# Redesigning a minibinder against a lipoyl-binding domain

The target is a lipoyl-binding domain-containing protein from unclassified Methylococcaceae.

Target sequence: MQILAPLNEYAAQSESGRPVSSAPCDISTSMPGNVVDVLVKPGDTVTIGDPLFVIEAMKMETEIKAQIVGKVLAVHIQKSDRVTPGEALIQIEI

Starting binder: SPIARWIAIYRAIFRRRLRRAAAISSREAAMLLMIRVLMELYERVMRRAPDNEEEKRAAFKAFLNSPEFQEALREMKRALEERLRRSQ

Folding the sequences together gives this model.
């Protein structure tokens, strides 16, 4: 029995189907949580301090803000999603 | 115009950082350099007039979407790709 596609040559995906965070501009979370709101969409330009989404963890809501400048390439979350560390929730490019 | 001035600053930052960079031997290293250049430009632009922060943020976003910046960005990406190709 052979597995023909070596997984180490592809971007890995989490159990949710979201990409694993692998680029310096990928936005992830430090702890598991629930998405309360998503404040950006693909094509948006963001600067440092712009709110990206709101996450609820440990009964606290936190705005996750951009710490870089760039354009939103992809958004892999929506309201009510459960998210975990290591997932690329928002991908940003220059 | 402010766009022309910011383009000149952007290119100057890129040239300086590229001269000082160690070998650019991976796509991640090239991406990090691009990020650092753009963040330095942002800091210099935003530091000058704190009482106009929202207007300046909007102007900077317009700059990022301008054809002039997109052309300068393509030039930077080409230079980095050439460096990366030669390192491999």
């Amino acid at each position: 029995m052979q597995i023909l596609a070596p997984l180490n040559e592809y971007a890995a995906q989490s159990e949710s189907g979201r990409p694993v965070s692998s680029a310096p501009c990928d936005i992830s979370t430090s702890m598991p949580g629930n998405v309360v709101d998503v404040l950006v969409k693909p094509g948006d330009t963001v600067t440092i301090g712009d709110p990206l989404f709101v996450i609820e963890a440990m009964k606290m809501e936190t705005e996750i803000k951009a710490q870089i400048v760039g354009k939103v390439l992809a958004v892999h979350i929506q309201k009510s999603d459960r998210v975990t560390p290591g997932e690329a929730l928002i991908q940003i490019e220059i | 115009s402010p766009i022309a001035r910011w383009i000149a600053i952007y290119r100057a930052i890129f040239r300086r950082r590229l001269r000082r960079a160690a070998a650019i031997s991976s796509r991640e290293a090239a991406m990090l350099l691009m990020i650092r250049v753009l963040m330095e430009l942002y800091e210099r632009v935003m530091r000058r007039a704190p009482d106009n922060e929202e207007e300046k943020r909007a102007a900077f976003k317009a700059f990022l979407n301008s054809p002039e910046f997109q052309e300068a960005l393509r030039e930077m990406k080409r230079a980095l790709e050439e460096r990366l190709r030669r390192s491999q």

All structures and binding effects described here are computed predictions, not measurements.

## Step 1: L73K

With L73K, predicted binding improves over the starting design. Leu73, on the binder's fourth helix, rests against the target's last residue, Ile94. Lysine keeps that contact while adding a hydrogen bond to the Ile94 backbone and a salt bridge with the target's Glu93. A long side chain with a charged tip seems to suit this partly greasy, partly acidic spot. This variant becomes the parent.

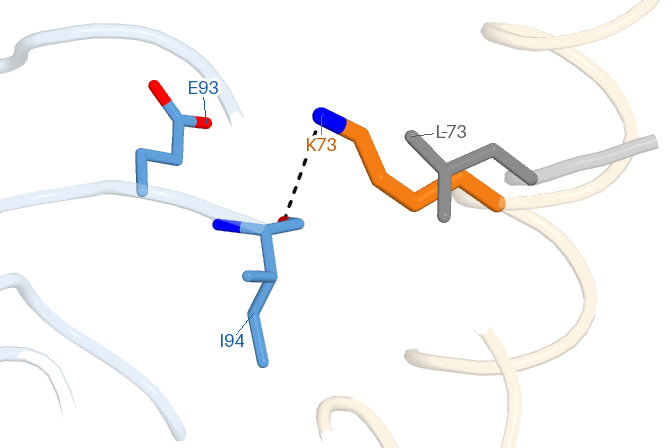
L73K beside the target's Glu93 and Ile94, with the old side chain gray, the new one orange and target residues blue. Here and below, any dashes link polar atoms that lie close in one sampled model; the text follows the consensus of the predictions, so the two can differ.

## Step 2: L32H/F60H/L64F/L84I

If the binder undergoes L32H/F60H/L64F/L84I, its complex is expected to form far less readily than the parent's. In the parent, Leu32, Phe60 and Leu64 lie against the target's Pro24, Val69 and Thr45, respectively, while position 84 has no lasting contact. The variant cannot be placed reliably. Polar histidines on hydrophobic patches may be responsible, as may the bulkier ring at 64. The parent stays.

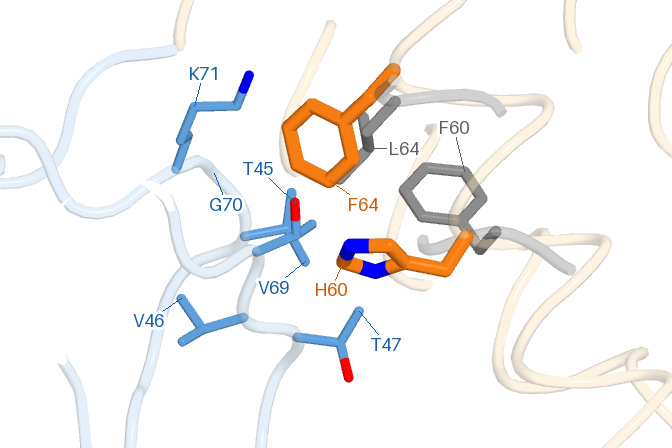
L64F and F60H laid onto the parent's pose, near the target's Thr45, Thr47 and Val69.

## Step 3: Y42F/A49E/R57K

Once Y42F/A49E/R57K is made, the predicted interaction is severely undermined. The binder's Tyr42 covers the target's Thr47, Ile48 and Val69. Its Arg57 hydrogen-bonds to Thr47 and the Ile48 backbone and pairs with Asp50, while Ala49 sits in a loop off the interface. The replacements at 42 and 57 are chemically mild, yet no dependable pose emerges, and the contacts do not reveal why. The parent is kept.

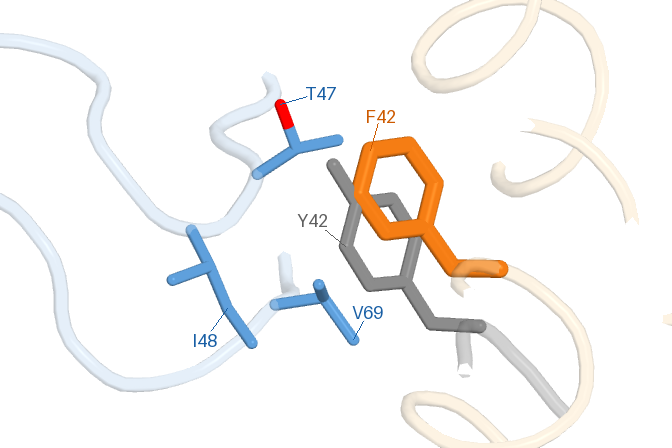
Y42F laid onto the parent's pose, with the target's Thr47, Ile48 and Val69.

## Step 4: M34F/I35L/Y42F/R57H

The effect of M34F/I35L/Y42F/R57H on computed binding is a large reduction. On the parent's second helix, Met34 touches the target's Ile94, and Ile35 nestles among Pro24, Cys25 and Ile94. Reshaping both could spoil that fit, and a short, mostly neutral histidine at 57 is unlikely to maintain the salt bridge to the target's Asp50. With the pose uncertain, these remain guesses. Nothing is carried forward.

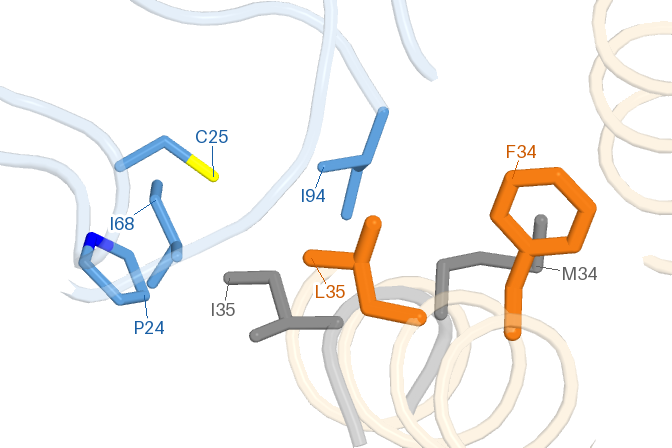
I35L and M34F laid onto the parent's pose, near the target's Pro24, Cys25, Ile68 and Ile94.

## Step 5: R27A/Y42F/R57K/E81A

The R27A/Y42F/R57K/E81A variant is predicted to destabilize binding strongly. Neither Arg27 nor Glu81 of the parent holds a consistent contact with the target, so the direct changes are again a lost hydroxyl at 42 and a different positive group at 57. The model finds no trustworthy arrangement, and the cause is unclear. The parent is unchanged.

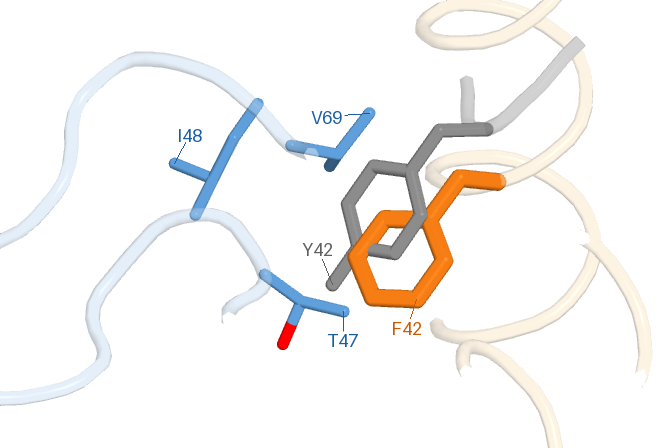
Y42F from this variant laid onto the parent's pose, facing the target's Thr47, Ile48 and Val69.

## Step 6: W6H/M39N/Y42F/R57K

With W6H/M39N/Y42F/R57K, predicted binding improves greatly over the parent. The binder's Met39 lay against the target's Ile48, Ile68 and Val69. Asn39 still touches Ile48, and its amide now hydrogen-bonds to the backbone of Gln67 and Val69. Phe42 covers the same residues as tyrosine did. Lys57 retains the salt bridge to Asp50 but drops arginine's hydrogen bonds, and position 6 stays off the interface.

Elsewhere, the binder's Ile35 trades the target's Cys25 for Ile68, Leu64 reaches Val69, and Lys77 bonds to the Ile94 backbone, while Lys73 loses its pairing with Glu93. Since Y42F and R57K also appeared in steps 3 and 5, Asn39 is a tempting explanation for the gain, but it is not isolated here. All four replacements enter the new parent.

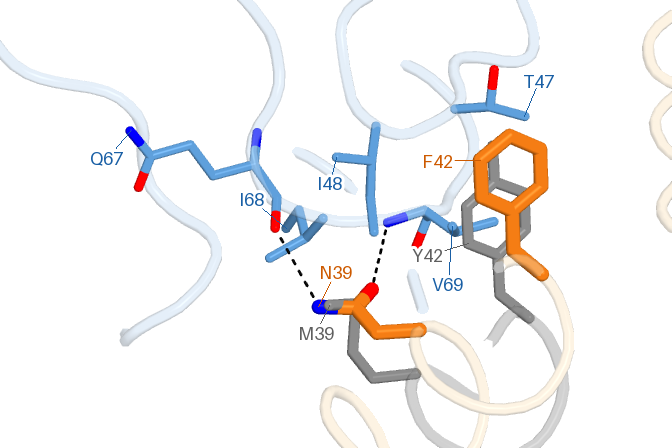
M39N and Y42F with the target's Thr47, Ile48, Gln67, Ile68 and Val69.

## Step 7: L38F/K57I/L64I

If the binder undergoes L38F/K57I/L64I, the modelled complex forms much less readily. The parent's Leu38 and Leu64 both meet the target's Val69, and Leu64 also touches Thr45. The variant has no reliable pose. Isoleucine at 57 cannot form a salt bridge with the target's Asp50, and the altered shapes around Val69 may add to the cost. The parent stays.

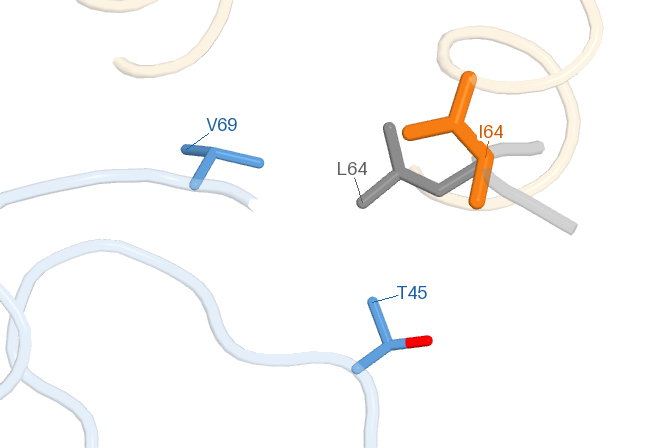
L64I laid onto the parent's pose, beside the target's Thr45 and Val69.

## Step 8: R27E/A49D/M76H/E81A

Once R27E/A49D/M76H/E81A is made, the interaction is expected to be greatly weakened. In this parent, Arg27 hydrogen-bonds to the backbone of the target's Ile3 and Ala5, and both Arg27 and Glu81 lean on Ile3. These contacts vanish, while positions 49 and 76 remain off the interface.

The pose also shifts, pulling the binder's Glu28 and Met31 off the target's Pro24, and Leu64 off Val69. Glutamate cannot donate arginine's hydrogen bonds, which may contribute. The variant is set aside.

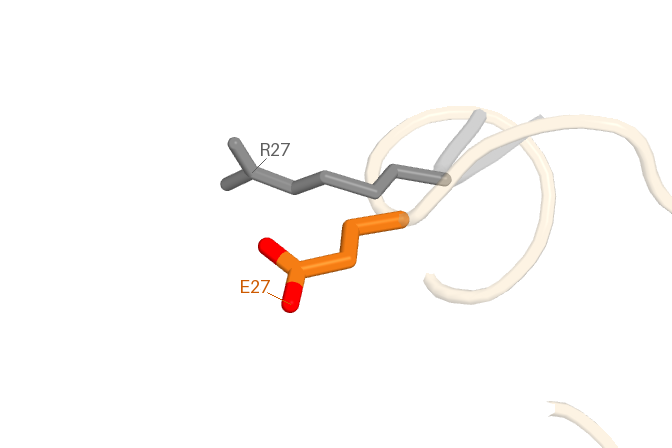
R27E with the old binder laid onto the new pose, where no target residue is close enough to draw.

## Step 9: I7L/Y10F/S25R

The effect of I7L/Y10F/S25R on predicted binding is an improvement. Positions 7 and 10 lie in the binder's first helix and 25 in a loop, and none engages the target consistently before or after. The binder's Asn39 even loses its hydrogen bond to the target's Val69 backbone, keeping the one to Gln67. The contacts do not explain the gain, though an effect on the binder's own fold is possible. This becomes the parent.

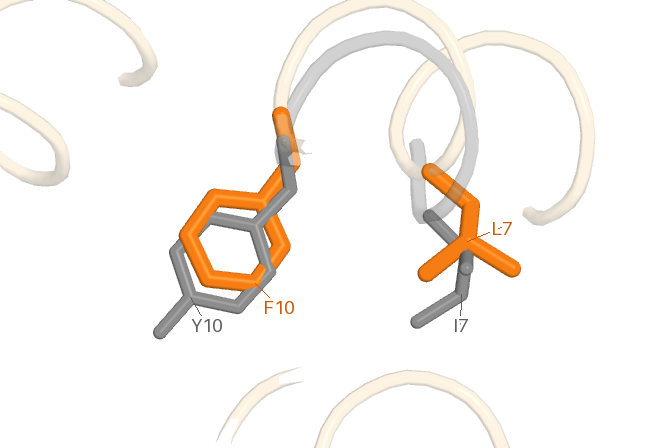
I7L and Y10F, with no target residue close enough to draw.

## Step 10: N39V

N39V is predicted to be highly destabilizing for binding. The binder's Asn39 touches the target's Ile48 and bonds to the Gln67 backbone, whereas the valine variant has no credible pose. Valine offers neither asparagine's amide nor the flexible reach of the original methionine, and its branched shape is less comfortable in a helix. Any of these could matter, but the single replacement shows that this position is sensitive. Asn39 stays.

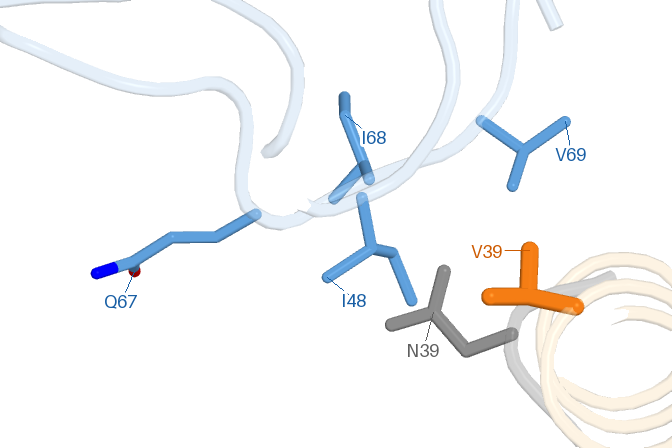
N39V laid onto the parent's pose, near the target's Ile48, Gln67, Ile68 and Val69.

## Step 11: E28Q/M31R/I35E/F42D

With E28Q/M31R/I35E/F42D, computed binding deteriorates sharply. The parent's Glu28, Met31 and Ile35 gather around the target's Pro24, with Ile35 also meeting Ile68 and Ile94, and Phe42 covers Thr47, Ile48 and Val69. No convincing pose survives. Charges at 31, 35 and 42 would have to shed water to sit on largely nonpolar surfaces, a likely penalty. The parent is retained.

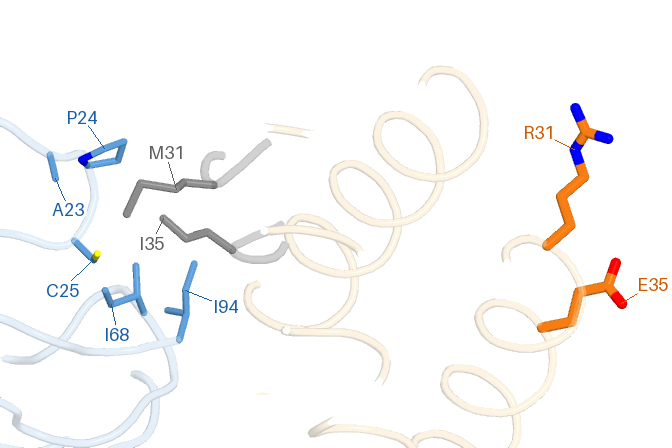
M31R and I35E laid onto the parent's pose, near the target's Ala23, Pro24, Cys25, Ile68 and Ile94.

## Step 12: E28Y/L38V/K61R/L64I

If the binder undergoes E28Y/L38V/K61R/L64I, its complex is predicted to form far less readily. The parent's Lys61 lies along the target's Thr45 and Thr47, bonds to the Thr45 backbone and pairs with Asp50. Arginine keeps the charge but changes the geometry. Meanwhile, the leucines meeting the target's Val69 are reshaped, and a large ring arrives beside Pro24. The variant's placement is too uncertain to apportion blame, and the parent stays.

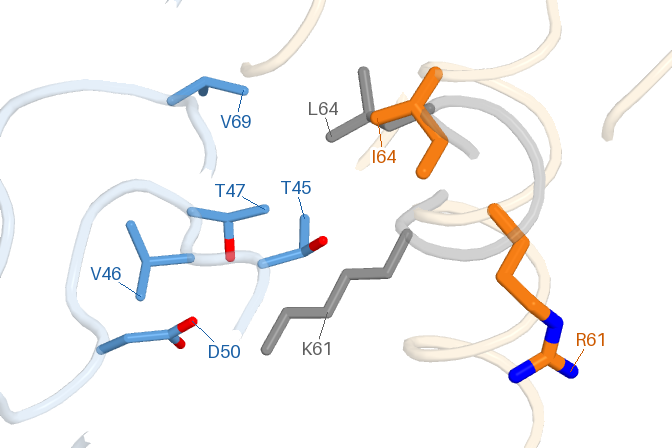
K61R and L64I laid onto the parent's pose, near the target's Thr45, Thr47, Asp50 and Val69.

## Step 13: L32V/F42Y/K73D

Once L32V/F42Y/K73D is made, the modelled interaction is badly undermined. The parent's Leu32 touches the target's Pro24 and its Lys73 touches Ile94, but the variant cannot be positioned with confidence. Valine may fall short of the proline, and aspartate puts a negative charge near the target's Glu93 and chain end. Tyrosine simply restores the original ring at 42. None is adopted.

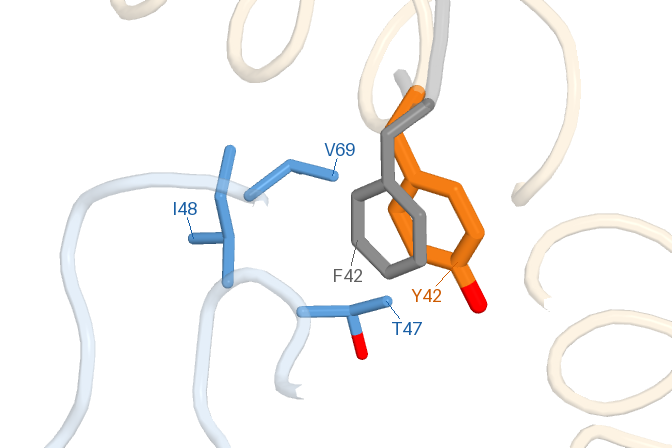
F42Y laid onto the parent's pose, with the target's Thr47, Ile48 and Val69.

## Step 14: L32M

The effect of L32M on predicted binding is roughly neutral. Methionine rests on the target's Pro24 just as the binder's leucine does, suggesting that either hydrophobic side chain has enough reach. The parent keeps Leu32.

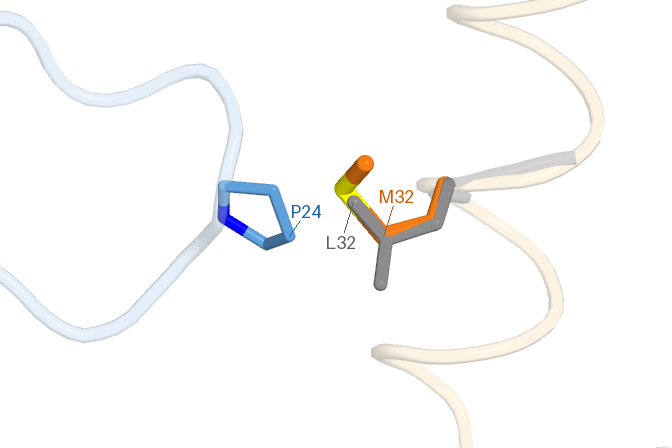
L32M beside the target's Pro24.

## Step 15: F42L/F60L/K77S

The F42L/F60L/K77S variant is expected to destabilize binding severely. In the parent, Phe42 spreads over the target's Thr47, Ile48 and Val69, Phe60 meets Thr47, and Lys77 bonds to the Ile94 backbone. The variant lacks a dependable pose. All three side chains shrink, so lost coverage and reach are plausible causes. The parent stands.

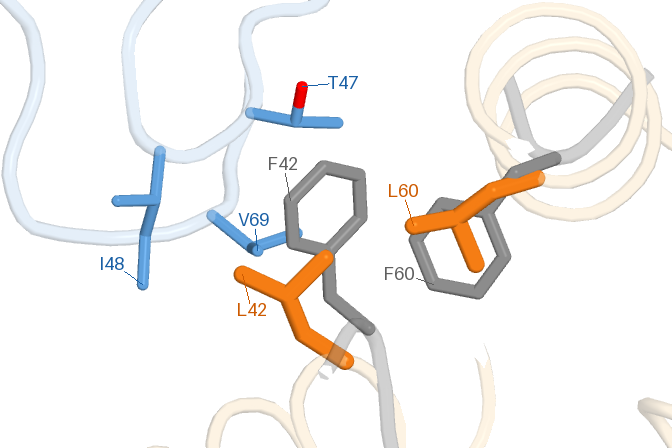
F42L and F60L laid onto the parent's pose, near the target's Thr47, Ile48 and Val69.

## Step 16: R36N/F42Y/E43R/N65Q

With R36N/F42Y/E43R/N65Q, predicted binding holds about steady. The binder's Tyr42 covers the same target residues as phenylalanine. Position 36 stays off the interface, and 43 only grazes the target's Ile48 with either charge. Asn65 merely brushed the target's Thr45 and Lys71, while the longer Gln65 hydrogen-bonds to Thr45, without a net gain. Tyrosine's acceptance here points toward L32V or K73D as the trouble in step 13. The parent is kept.

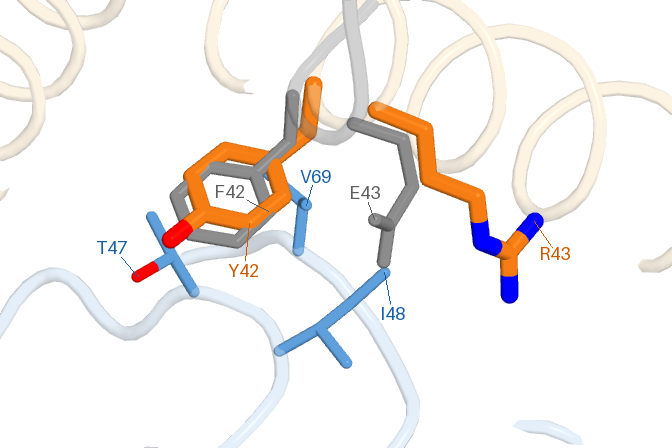
F42Y and E43R with the target's Thr47, Ile48 and Val69.

## Step 17: M31F

If the binder undergoes M31F, its complex is expected to form much less readily. The binder's Met31 sits on the target's Ala23 and Pro24. Phenylalanine keeps Pro24, leaves Ala23 and spreads to Ile3, Leu4, Cys25 and Ile94, while the binder's Lys77 loses its bond to the Ile94 backbone. The rigid ring may disturb the surrounding fit, so that wider contact comes at a cost. Met31 stays.

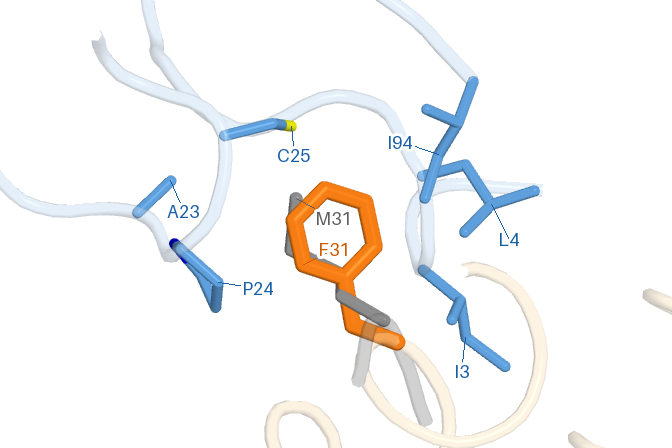
M31F among the target's Ile3, Leu4, Ala23, Pro24, Cys25 and Ile94.

## The final design and what the target wants

The best design is the parent from step 9, combining L73K, W6H/M39N/Y42F/R57K and I7L/Y10F/S25R. Its interface is modelled with confidence, and it is predicted to bind far better than the start.

Final binder: SPIARHLAIFRAIFRRRLRRAAAIRSREAAMLLMIRVLNELFERVMRRAPDNEEEKKAAFKAFLNSPEFQEAKREMKRALEERLRRSQ

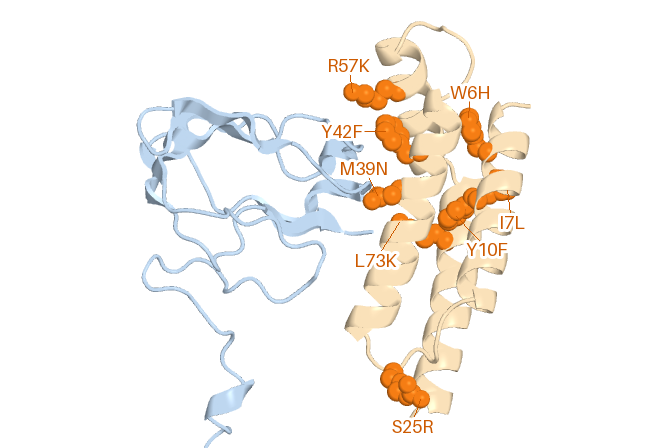
The final complex, with the target pale blue, the binder pale orange and side chains that differ from the start as orange spheres.

The predictions favor a mostly hydrophobic second helix on the binder: Met31, Leu or Met at 32, and Ile35 around the target's Pro24, then Leu38 on Val69 and Phe or Tyr at 42 across Thr47, Ile48 and Val69. Within that face, they favor Asn39, whose amide reaches the target's Gln67 backbone.

On the binder's third helix, they favor Phe60 and Leu64 against the target's Thr47, Thr45 and Val69, with positive side chains at 57 and 61 facing Asp50. On the fourth, they favor the long Lys73 and Lys77 beside the target's Ile94.

The clearest things to avoid are valine at binder position 39 and phenylalanine at 31, each costly alone in the predictions. Charges on the hydrophobic face, smaller residues at 42 and 60, an uncharged residue at 57 and acids at 27 or 73 also look unfavorable, though these were tried only alongside other replacements.